User: The target is a PqqD family protein from Spirosomataceae, possibly just one domain of it: MVNSLAKYRASQCQVSSNLCGSTILLNHRKGTYYELNEVGTTIWERLKTESVTFEELKALILDDYDVDVSVATNDLEKIINELLHEKLLEIA

The starting design is an 86-residue minibinder: SNYYEELSPEAKKVLKEMAKADPKEAKKKFKEFMKKTKDFLDIAYLLMAFADELAKTGKEESAKEYRELAVVFGIVYDEQELEAAQ

The two are predicted to dock like this:
Amino acid sequence: MVNSLAKYRASQCQVSSNLCGSTILLNHRKGTYYELNEVGTTIWERLKTESVTFEELKALILDDYDVDVSVATNDLEKIINELLHEKLLEIA
Amino acid sequence: SNYYEELSPEAKKVLKEMAKADPKEAKKKFKEFMKKTKDFLDIAYLLMAFADELAKTGKEESAKEYRELAVVFGIVYDEQELEAAQ
């Protein structure tokens, strides 16, 4: 369950670059990588520069893409949880 | 200098496959190689060599993307070398 008050930010332990509309993230402590699709890239560009809440990220998705709120919520939860698990994202 | 000469035999093979492929398949071939190796310097040199191939055919924006990614792998390599030295 995602905490609606928590702010998320890109981890200090990663570097990233874009490739063909997606983002390649590397965790330089673990030497592992992760790929974000187009939607994930959009939210990542915000997370690289500031700490933001789940609702702020959902609003960004809904503003940029024609998707249902429930789809945006589910997809965002999945992305956030995966990035936290990989130590590419942290709670500020 | 010539990034091709710095590549491992495996990376040279991947470069040839990427150079023959369309952009989507080239990305796929790269990702498959990236999953198999932890030699981040070899990865960085592969990306630079491929970027040079793209530039030769006028695909400058795509070449820039691959060069920027190569820099990222170079950064990770340098960080790992510094940690290993401690």

How does it sit?

Model: Every structure here, and every gain, loss or tie, is computed rather than measured. The binder lies across the target's strands and adjoining loops. Its fifth helix, through Glu65, Tyr66, Leu69, Val72, Phe73 and Val76, covers a largely hydrophobic strip formed by target Val15, Leu19, Ile24 and Leu26. From its third helix, Lys27 and Lys31 form salt bridges with target Glu35, while Met34 and Lys35 lean on target Tyr33. Binder Lys38 and Phe40 meet target Gly31.

User: Binder Glu65 rests on target Leu19 and hydrogen-bonds to the Cys20 backbone, while Leu69 contacts target Ser17 and Ile24. Does the design with Glu65→Gly and Leu69→Phe bind more tightly?

Model: No, predicted binding is weaker, and no reliable pose emerges. Glycine removes the hydrogen-bonding side chain and may loosen the helix, but either mutation could be responsible. The starting design remains the parent sequence, the one that new mutations build on.

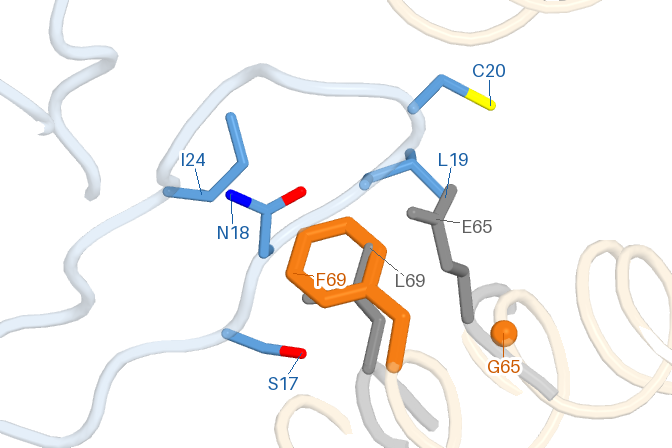
Glu65→Gly and Leu69→Phe near target Ser17, Leu19, Cys20 and Ile24, with old side chains gray, new ones orange and target residues blue. Throughout, dashed lines are the polar contacts of just the one model drawn; the text counts only contacts that most of the models share.

User: Suppose Leu69→Phe comes with Ile75→Val instead, where the isoleucine only grazes target Val15. What happens to binding?

Model: Predicted binding decreases, so the parent sequence stays. The pose is again uncertain. Phe69 is common to both designs, but without a test on its own, it cannot take the blame.

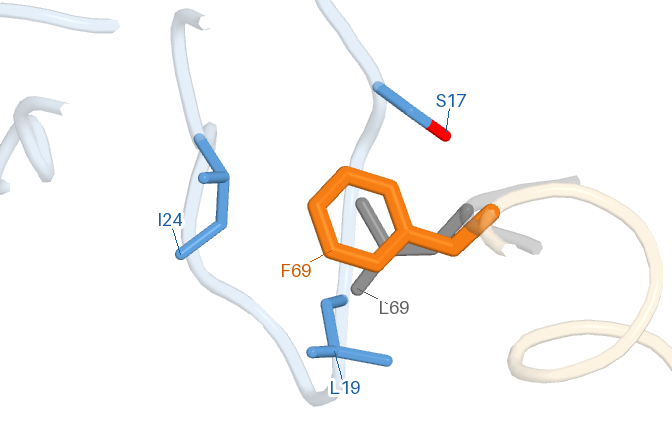
Leu69→Phe beside target Ser17, Leu19 and Ile24.

User: Met34 leans on target Tyr33, and Val76 on target Leu26 and His28. True or false: the design with Met34→Lys and Val76→Pro binds less tightly.

Model: True, it is predicted to bind less tightly, and is set aside. Its placement is unreliable, but proline may distort the fifth helix, and lysine puts a charge where a nonpolar contact was.

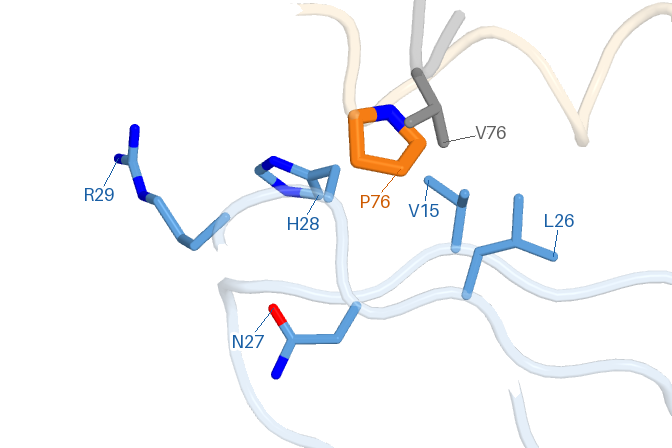
Val76→Pro, laid onto the earlier design's pose, near target Leu26 and His28.

User: Glu65 and Tyr66 both touch target Leu19, with Glu65 also bonding to the Cys20 backbone. Do Glu65→Tyr and Tyr66→Trp sacrifice binding strength?

Model: Yes, predicted strength drops, and neither is kept. With no trustworthy pose, I can only suggest that the larger rings crowd Leu19 or that the glutamate's hydrogen bond is missed.

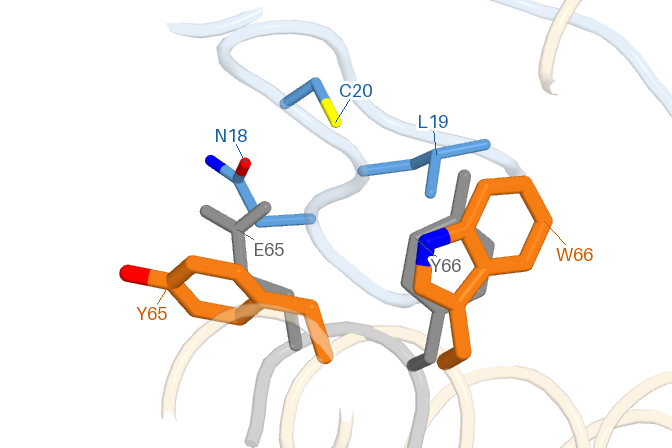
Glu65→Tyr and Tyr66→Trp near target Asn18, Leu19 and Cys20.

User: Phe73 sits against target Leu26. Does Phe73→His weaken the interaction?

Model: No, the modelled interaction tightens, and this becomes the parent sequence. His73 still meets Leu26. Elsewhere, binder Glu79 gains contact with target His28, while binder Lys35 leaves target Tyr33. A smaller, more polar ring may let the helix settle differently, though the contacts don't establish why it helps.

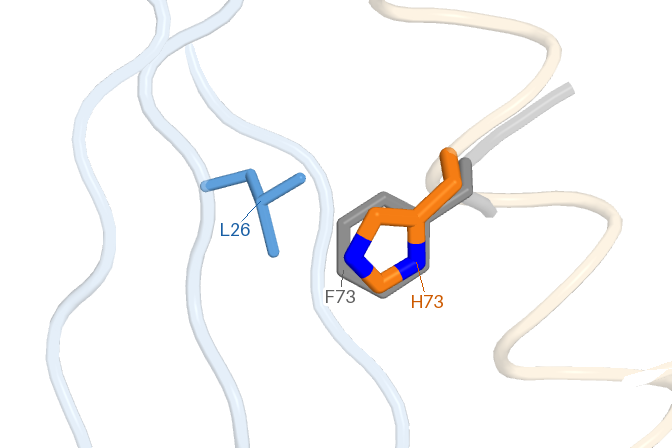
Phe73→His beside target Leu26.

User: Phe40 touches target Gly31, Val72 touches target Val15 and Leu26, and Val76 also meets Leu26. Do Phe40→Leu, Val72→Ile and Val76→Leu give tighter binding than the new parent sequence?

Model: No, computed binding is weaker, so they are dropped. The binder has no dependable placement. All three stay hydrophobic, which suggests that shape matters too, without revealing at which position.

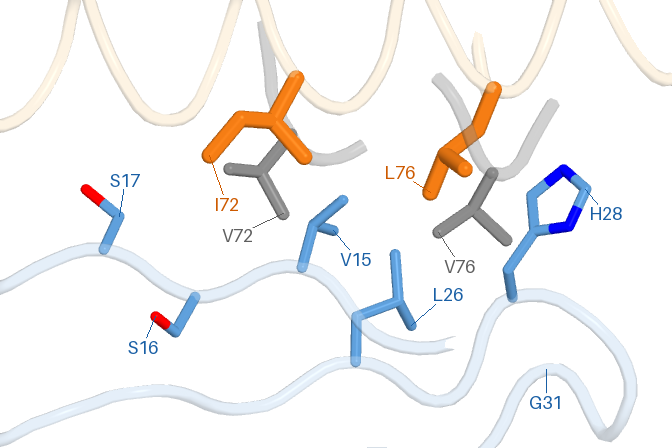
Val72→Ile and Val76→Leu near target Val15, Leu26 and His28.

User: Lys27 lies against target Leu19 and Cys20, hydrogen-bonds to Ser22 and the Leu19 backbone, and pairs with Glu35. Glu83 has no lasting target contact. What happens with Lys27→Tyr and Glu83→Gln?

Model: Binding is expected to decrease, and the parent sequence stands. The pose is unresolved, but position 27 is the likelier cause: tyrosine cannot form the salt bridge and would struggle to reproduce lysine's hydrogen bonds.

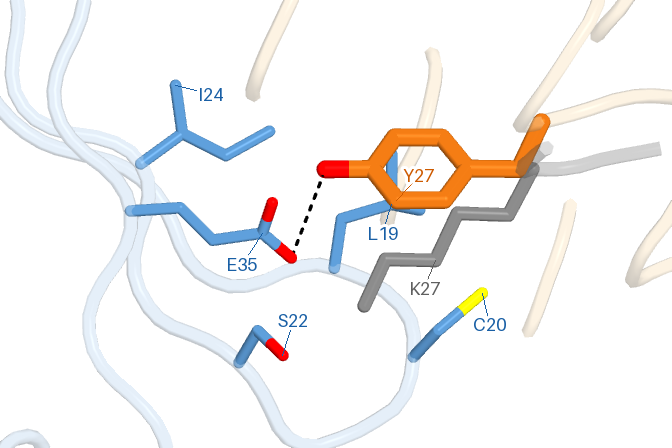
Lys27→Tyr near target Leu19, Cys20, Ser22 and Glu35.

User: Lys31 forms a salt bridge with target Glu35, and Glu68 brushes target Ser17. True or false: Lys31→Glu with Glu68→Gln binds less tightly.

Model: True, predicted binding is far weaker, and the pair is discarded. No convincing pose appears. Charge reversal is the probable cause, since it replaces attraction to Glu35 with repulsion, though the mutations aren't separated.

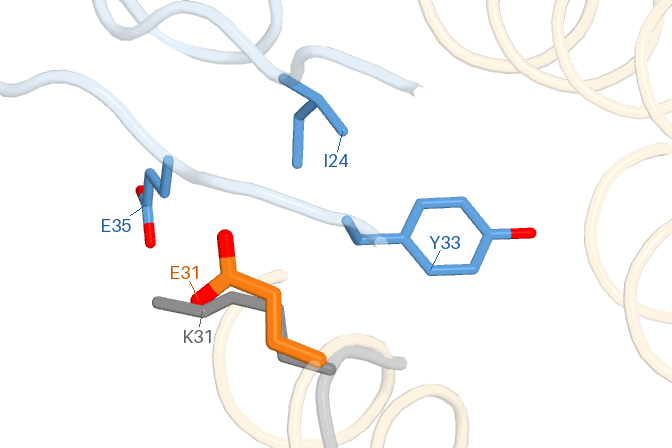
Lys31→Glu near target Ile24, Tyr33 and Glu35.

User: Tyr66 rests on target Leu19, and His73 on target Leu26. Do Tyr66→Lys and His73→Phe sacrifice strength?

Model: Yes, computed strength falls, so neither carries forward. The pose is doubtful. Restoring Phe73 undoes an earlier gain, and lysine may cover Leu19 less well than a ring does.

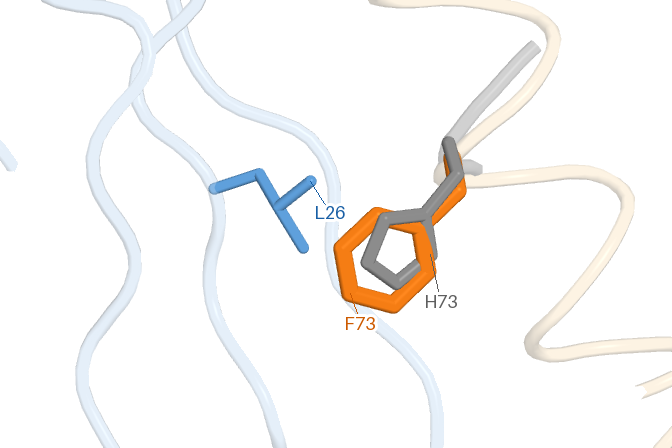
His73→Phe beside target Leu26.

User: Glu68 skims target Ser17, while Val72 contacts target Val15 and Leu26. Do Glu68→Ser and Val72→Met weaken the interaction?

Model: No, the predicted interaction is essentially unaffected, and the parent sequence stays. Ser68 still skims Ser17, and Met72 adds target Ser16 to the valine's partners. However, binder Phe40 loses target Gly31 and binder His73 loses target Leu26, so gains and losses may cancel.

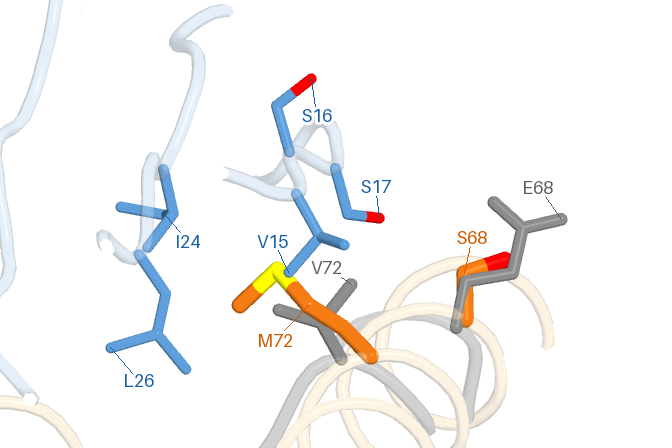
Val72→Met and Glu68→Ser near target Val15, Ser16, Ser17 and Leu26.

User: Back at Tyr66, against target Leu19, does Tyr66→Trp alone bind more tightly?

Model: No, modelled binding is weaker, and tyrosine is retained. There is no firm pose, but this time the loss belongs to one mutation. Together with the lysine design, it suggests that this spot suits a ring of tyrosine's size.

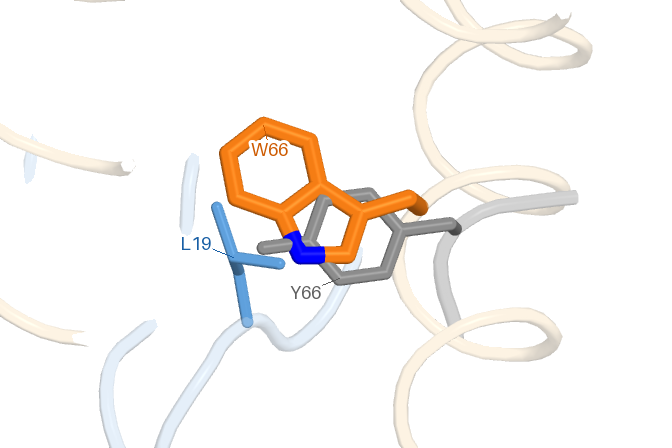
Tyr66→Trp beside target Leu19.

User: Lys27 bonds to target Leu19, Ser22 and Glu35, Ile75 now rests on target Val15, and Glu83 has no settled partner. What follows from Lys27→Arg, Ile75→Arg and Glu83→Phe?

Model: Predicted binding decreases sharply, and none is kept. Without a credible pose, the cause stays open. Arginine preserves the charge at 27 but may not fit lysine's bonding geometry, and at 75 it brings a charge up to nonpolar Val15.

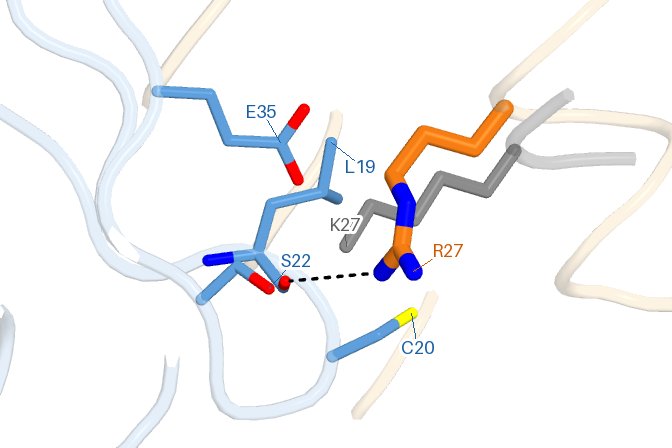
Lys27→Arg near target Leu19, Cys20, Ser22 and Glu35.

User: Glu79 contacts target His28, and Glu83 still lacks a partner. True or false: Glu79→Tyr with Glu83→Arg binds less tightly.

Model: False, it is predicted to bind more tightly and becomes the parent sequence. Tyr79 keeps the His28 contact, while Arg83 and the binder's unchanged Gln80 both hydrogen-bond to the backbone of target Arg29. The end of the helix now engages this loop, plausibly helped by arginine's reach, though the mutations share the credit.

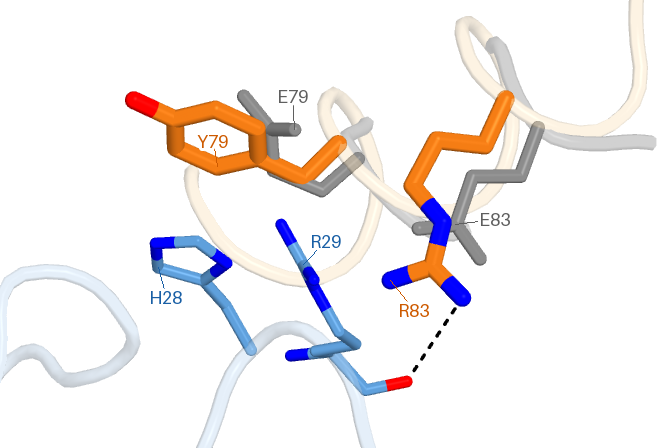
Glu79→Tyr and Glu83→Arg beside target His28 and Arg29.

User: Pro23, in the third helix, makes no regular target contact. Tyr79 meets target His28, and Gln80 hydrogen-bonds to the target backbone at His28 and Arg29. Do Pro23→Lys, Tyr79→Glu and Gln80→Leu sacrifice strength?

Model: No, predicted strength improves, making this the parent sequence. Lys23 reaches target Cys20, and Glu79 still touches His28, so tyrosine isn't required there. Leu80 gives up the hydrogen bonds and only grazes target His28, Arg29 and Gly31. The Cys20 contact or leucine's preference for helices might compensate, but neither is isolated.

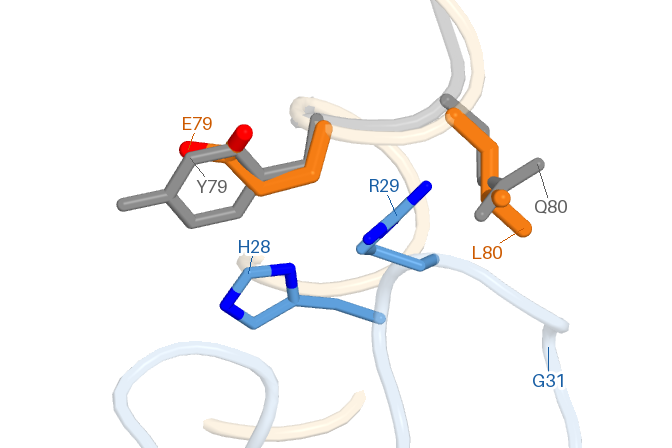
Gln80→Leu and Tyr79→Glu near target His28, Arg29 and Gly31.

User: Phe30, also in the third helix, has no consistent target contact, and Leu69 lies on target Ser17 and Ile24. Do Phe30→Leu and Leu69→Phe weaken the interaction?

Model: No, the computed interaction tightens, and both join the parent sequence. Leu30 lightly touches target Leu19. Phe69 covers target Ser17, Leu19 and Ile24 and makes a backbone hydrogen bond with Ser17, while binder Val72 gains contact with target Leu26. Since both earlier Phe69 designs fared worse, context seems to matter. Perhaps shrinking residue 30 makes room for the ring, although other positions differ too.

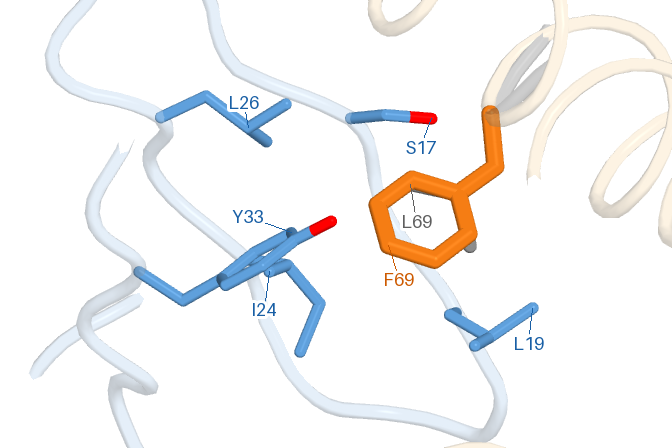
Leu69→Phe among target Ser17, Leu19, Ile24, Leu26 and Tyr33.

User: Val72 now touches target Val15, Ser17 and Leu26. Does Val72→Ala bind more tightly?

Model: No, predicted binding is essentially unchanged, and valine stays. Ala72 keeps Val15 and Leu26 but loses Ser17. Binder Phe69 gains target Leu26, while binder Ile75 loses target Val15. The neighboring ring may make up for the smaller side chain.

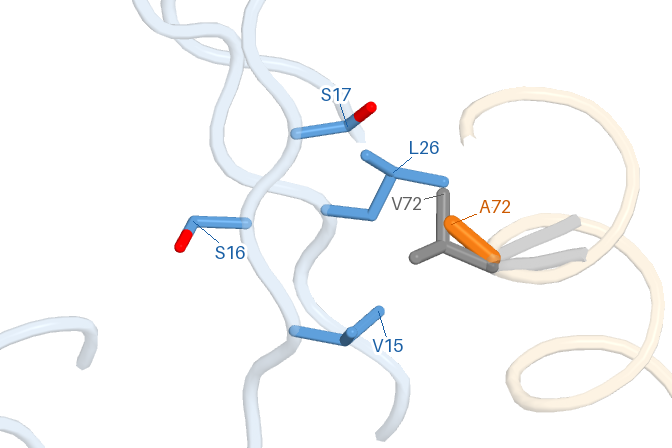
Val72→Ala near target Val15, Ser17 and Leu26.

User: Glu65 touches target Leu19 and bonds to the Cys20 backbone. Leu80 skims the target loop around Arg29. Arg83 bonds to the target His28 backbone and lies against Arg29, despite their like charges. What happens with Glu65→Ala, Leu80→Gln and Arg83→Met?

Model: Modelled binding decreases greatly, so the parent sequence holds. Ala65 merely brushes target Ser17, Asn18 and Leu19, and Met83 hardly reaches His28. Gln80 does bond to the His28 backbone, but that apparently cannot offset losing the hydrogen bonds at 65 and 83. Their separate shares are unknown.

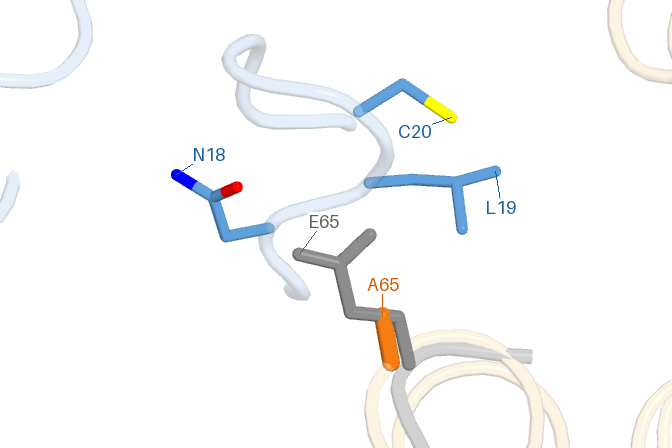
Glu65→Ala near target Asn18, Leu19 and Cys20.

User: Glu68 has only glancing contact with target Ser17. True or false: Glu68→Asp binds less tightly.

Model: False, predicted binding is roughly equal, and Glu68 remains. Aspartate keeps the same charge and the same faint contact, consistent with a position at the edge of the interface.

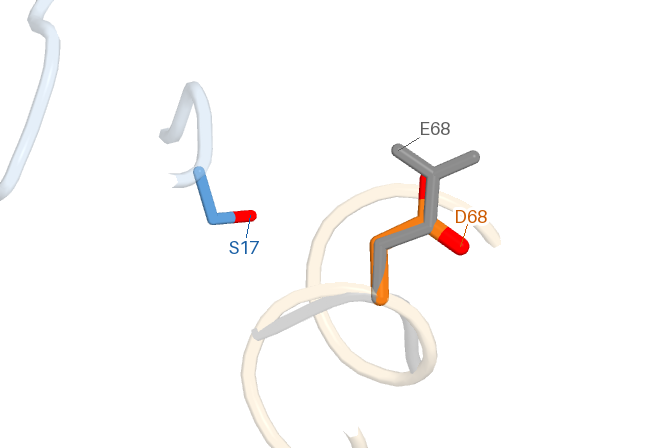
Glu68→Asp beside target Ser17.

User: Val71 has no stable target contact, while Val72 meets target Val15, Ser17 and Leu26. Do Val71→Asp and Val72→Ala sacrifice strength?

Model: No, computed strength is preserved, and the parent sequence is unchanged. Asp71 stays clear of the target, and the contacts shift just as with Val72→Ala alone. The added charge is probably tolerated because it lies outside the interface.

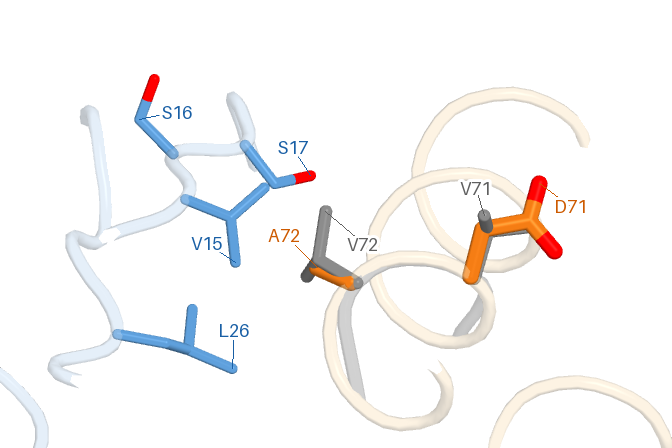
Val72→Ala and Val71→Asp near target Val15, Ser17 and Leu26.

User: Which design is best overall, and what does this target want?

Model: The best carries Pro23→Lys, Phe30→Leu, Leu69→Phe, Phe73→His, Gln80→Leu and Glu83→Arg. It is predicted to bind far better than the start, with a confidently modelled interface: SNYYEELSPEAKKVLKEMAKADKKEAKKKLKEFMKKTKDFLDIAYLLMAFADELAKTGKEESAKEYREFAVVHGIVYDELELRAAQ

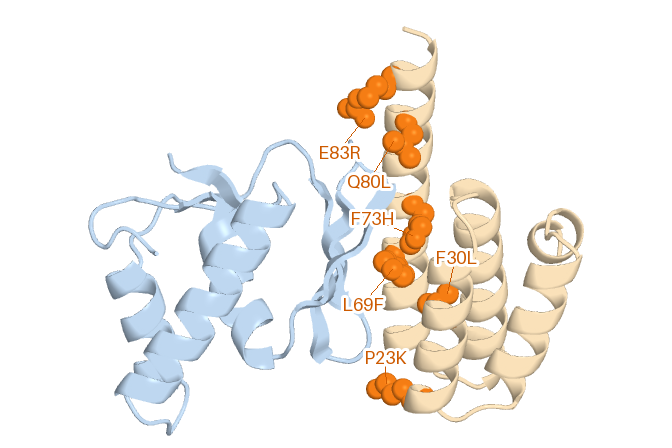
The final complex, with the target pale blue, the binder pale orange and side chains that differ from the start as orange spheres.

The predictions favor a fitted hydrophobic center. Binder Tyr66 covers target Leu19, Phe69 (in the company of Leu30) spans target Ser17, Leu19 and Ile24, and Val72, Ile75 and Val76 line the stretch from target Val15 to Leu26. Binder Met34 and Phe40 flank target Tyr33. Histidine is preferred to phenylalanine at 73, where in the final model it touches target Leu26 and hydrogen-bonds to Tyr33.

Around that center, they favor lysines at 27 and 31 facing target Glu35, and side chains that reach the target backbone: Glu65 to Cys20, Lys38 to Gly31 and Arg83 to His28. Binder Lys23 adds contact with target Cys20. Binder positions 68 and 71 appear forgiving, and 72 accepts alanine or methionine without a predicted gain.

The clearest thing to avoid is tryptophan at 66. With less certainty, because these came alongside other mutations, the predictions also discourage an acid at 31, replacing Lys27 or Glu65, arginine at 75 and proline within the fifth helix.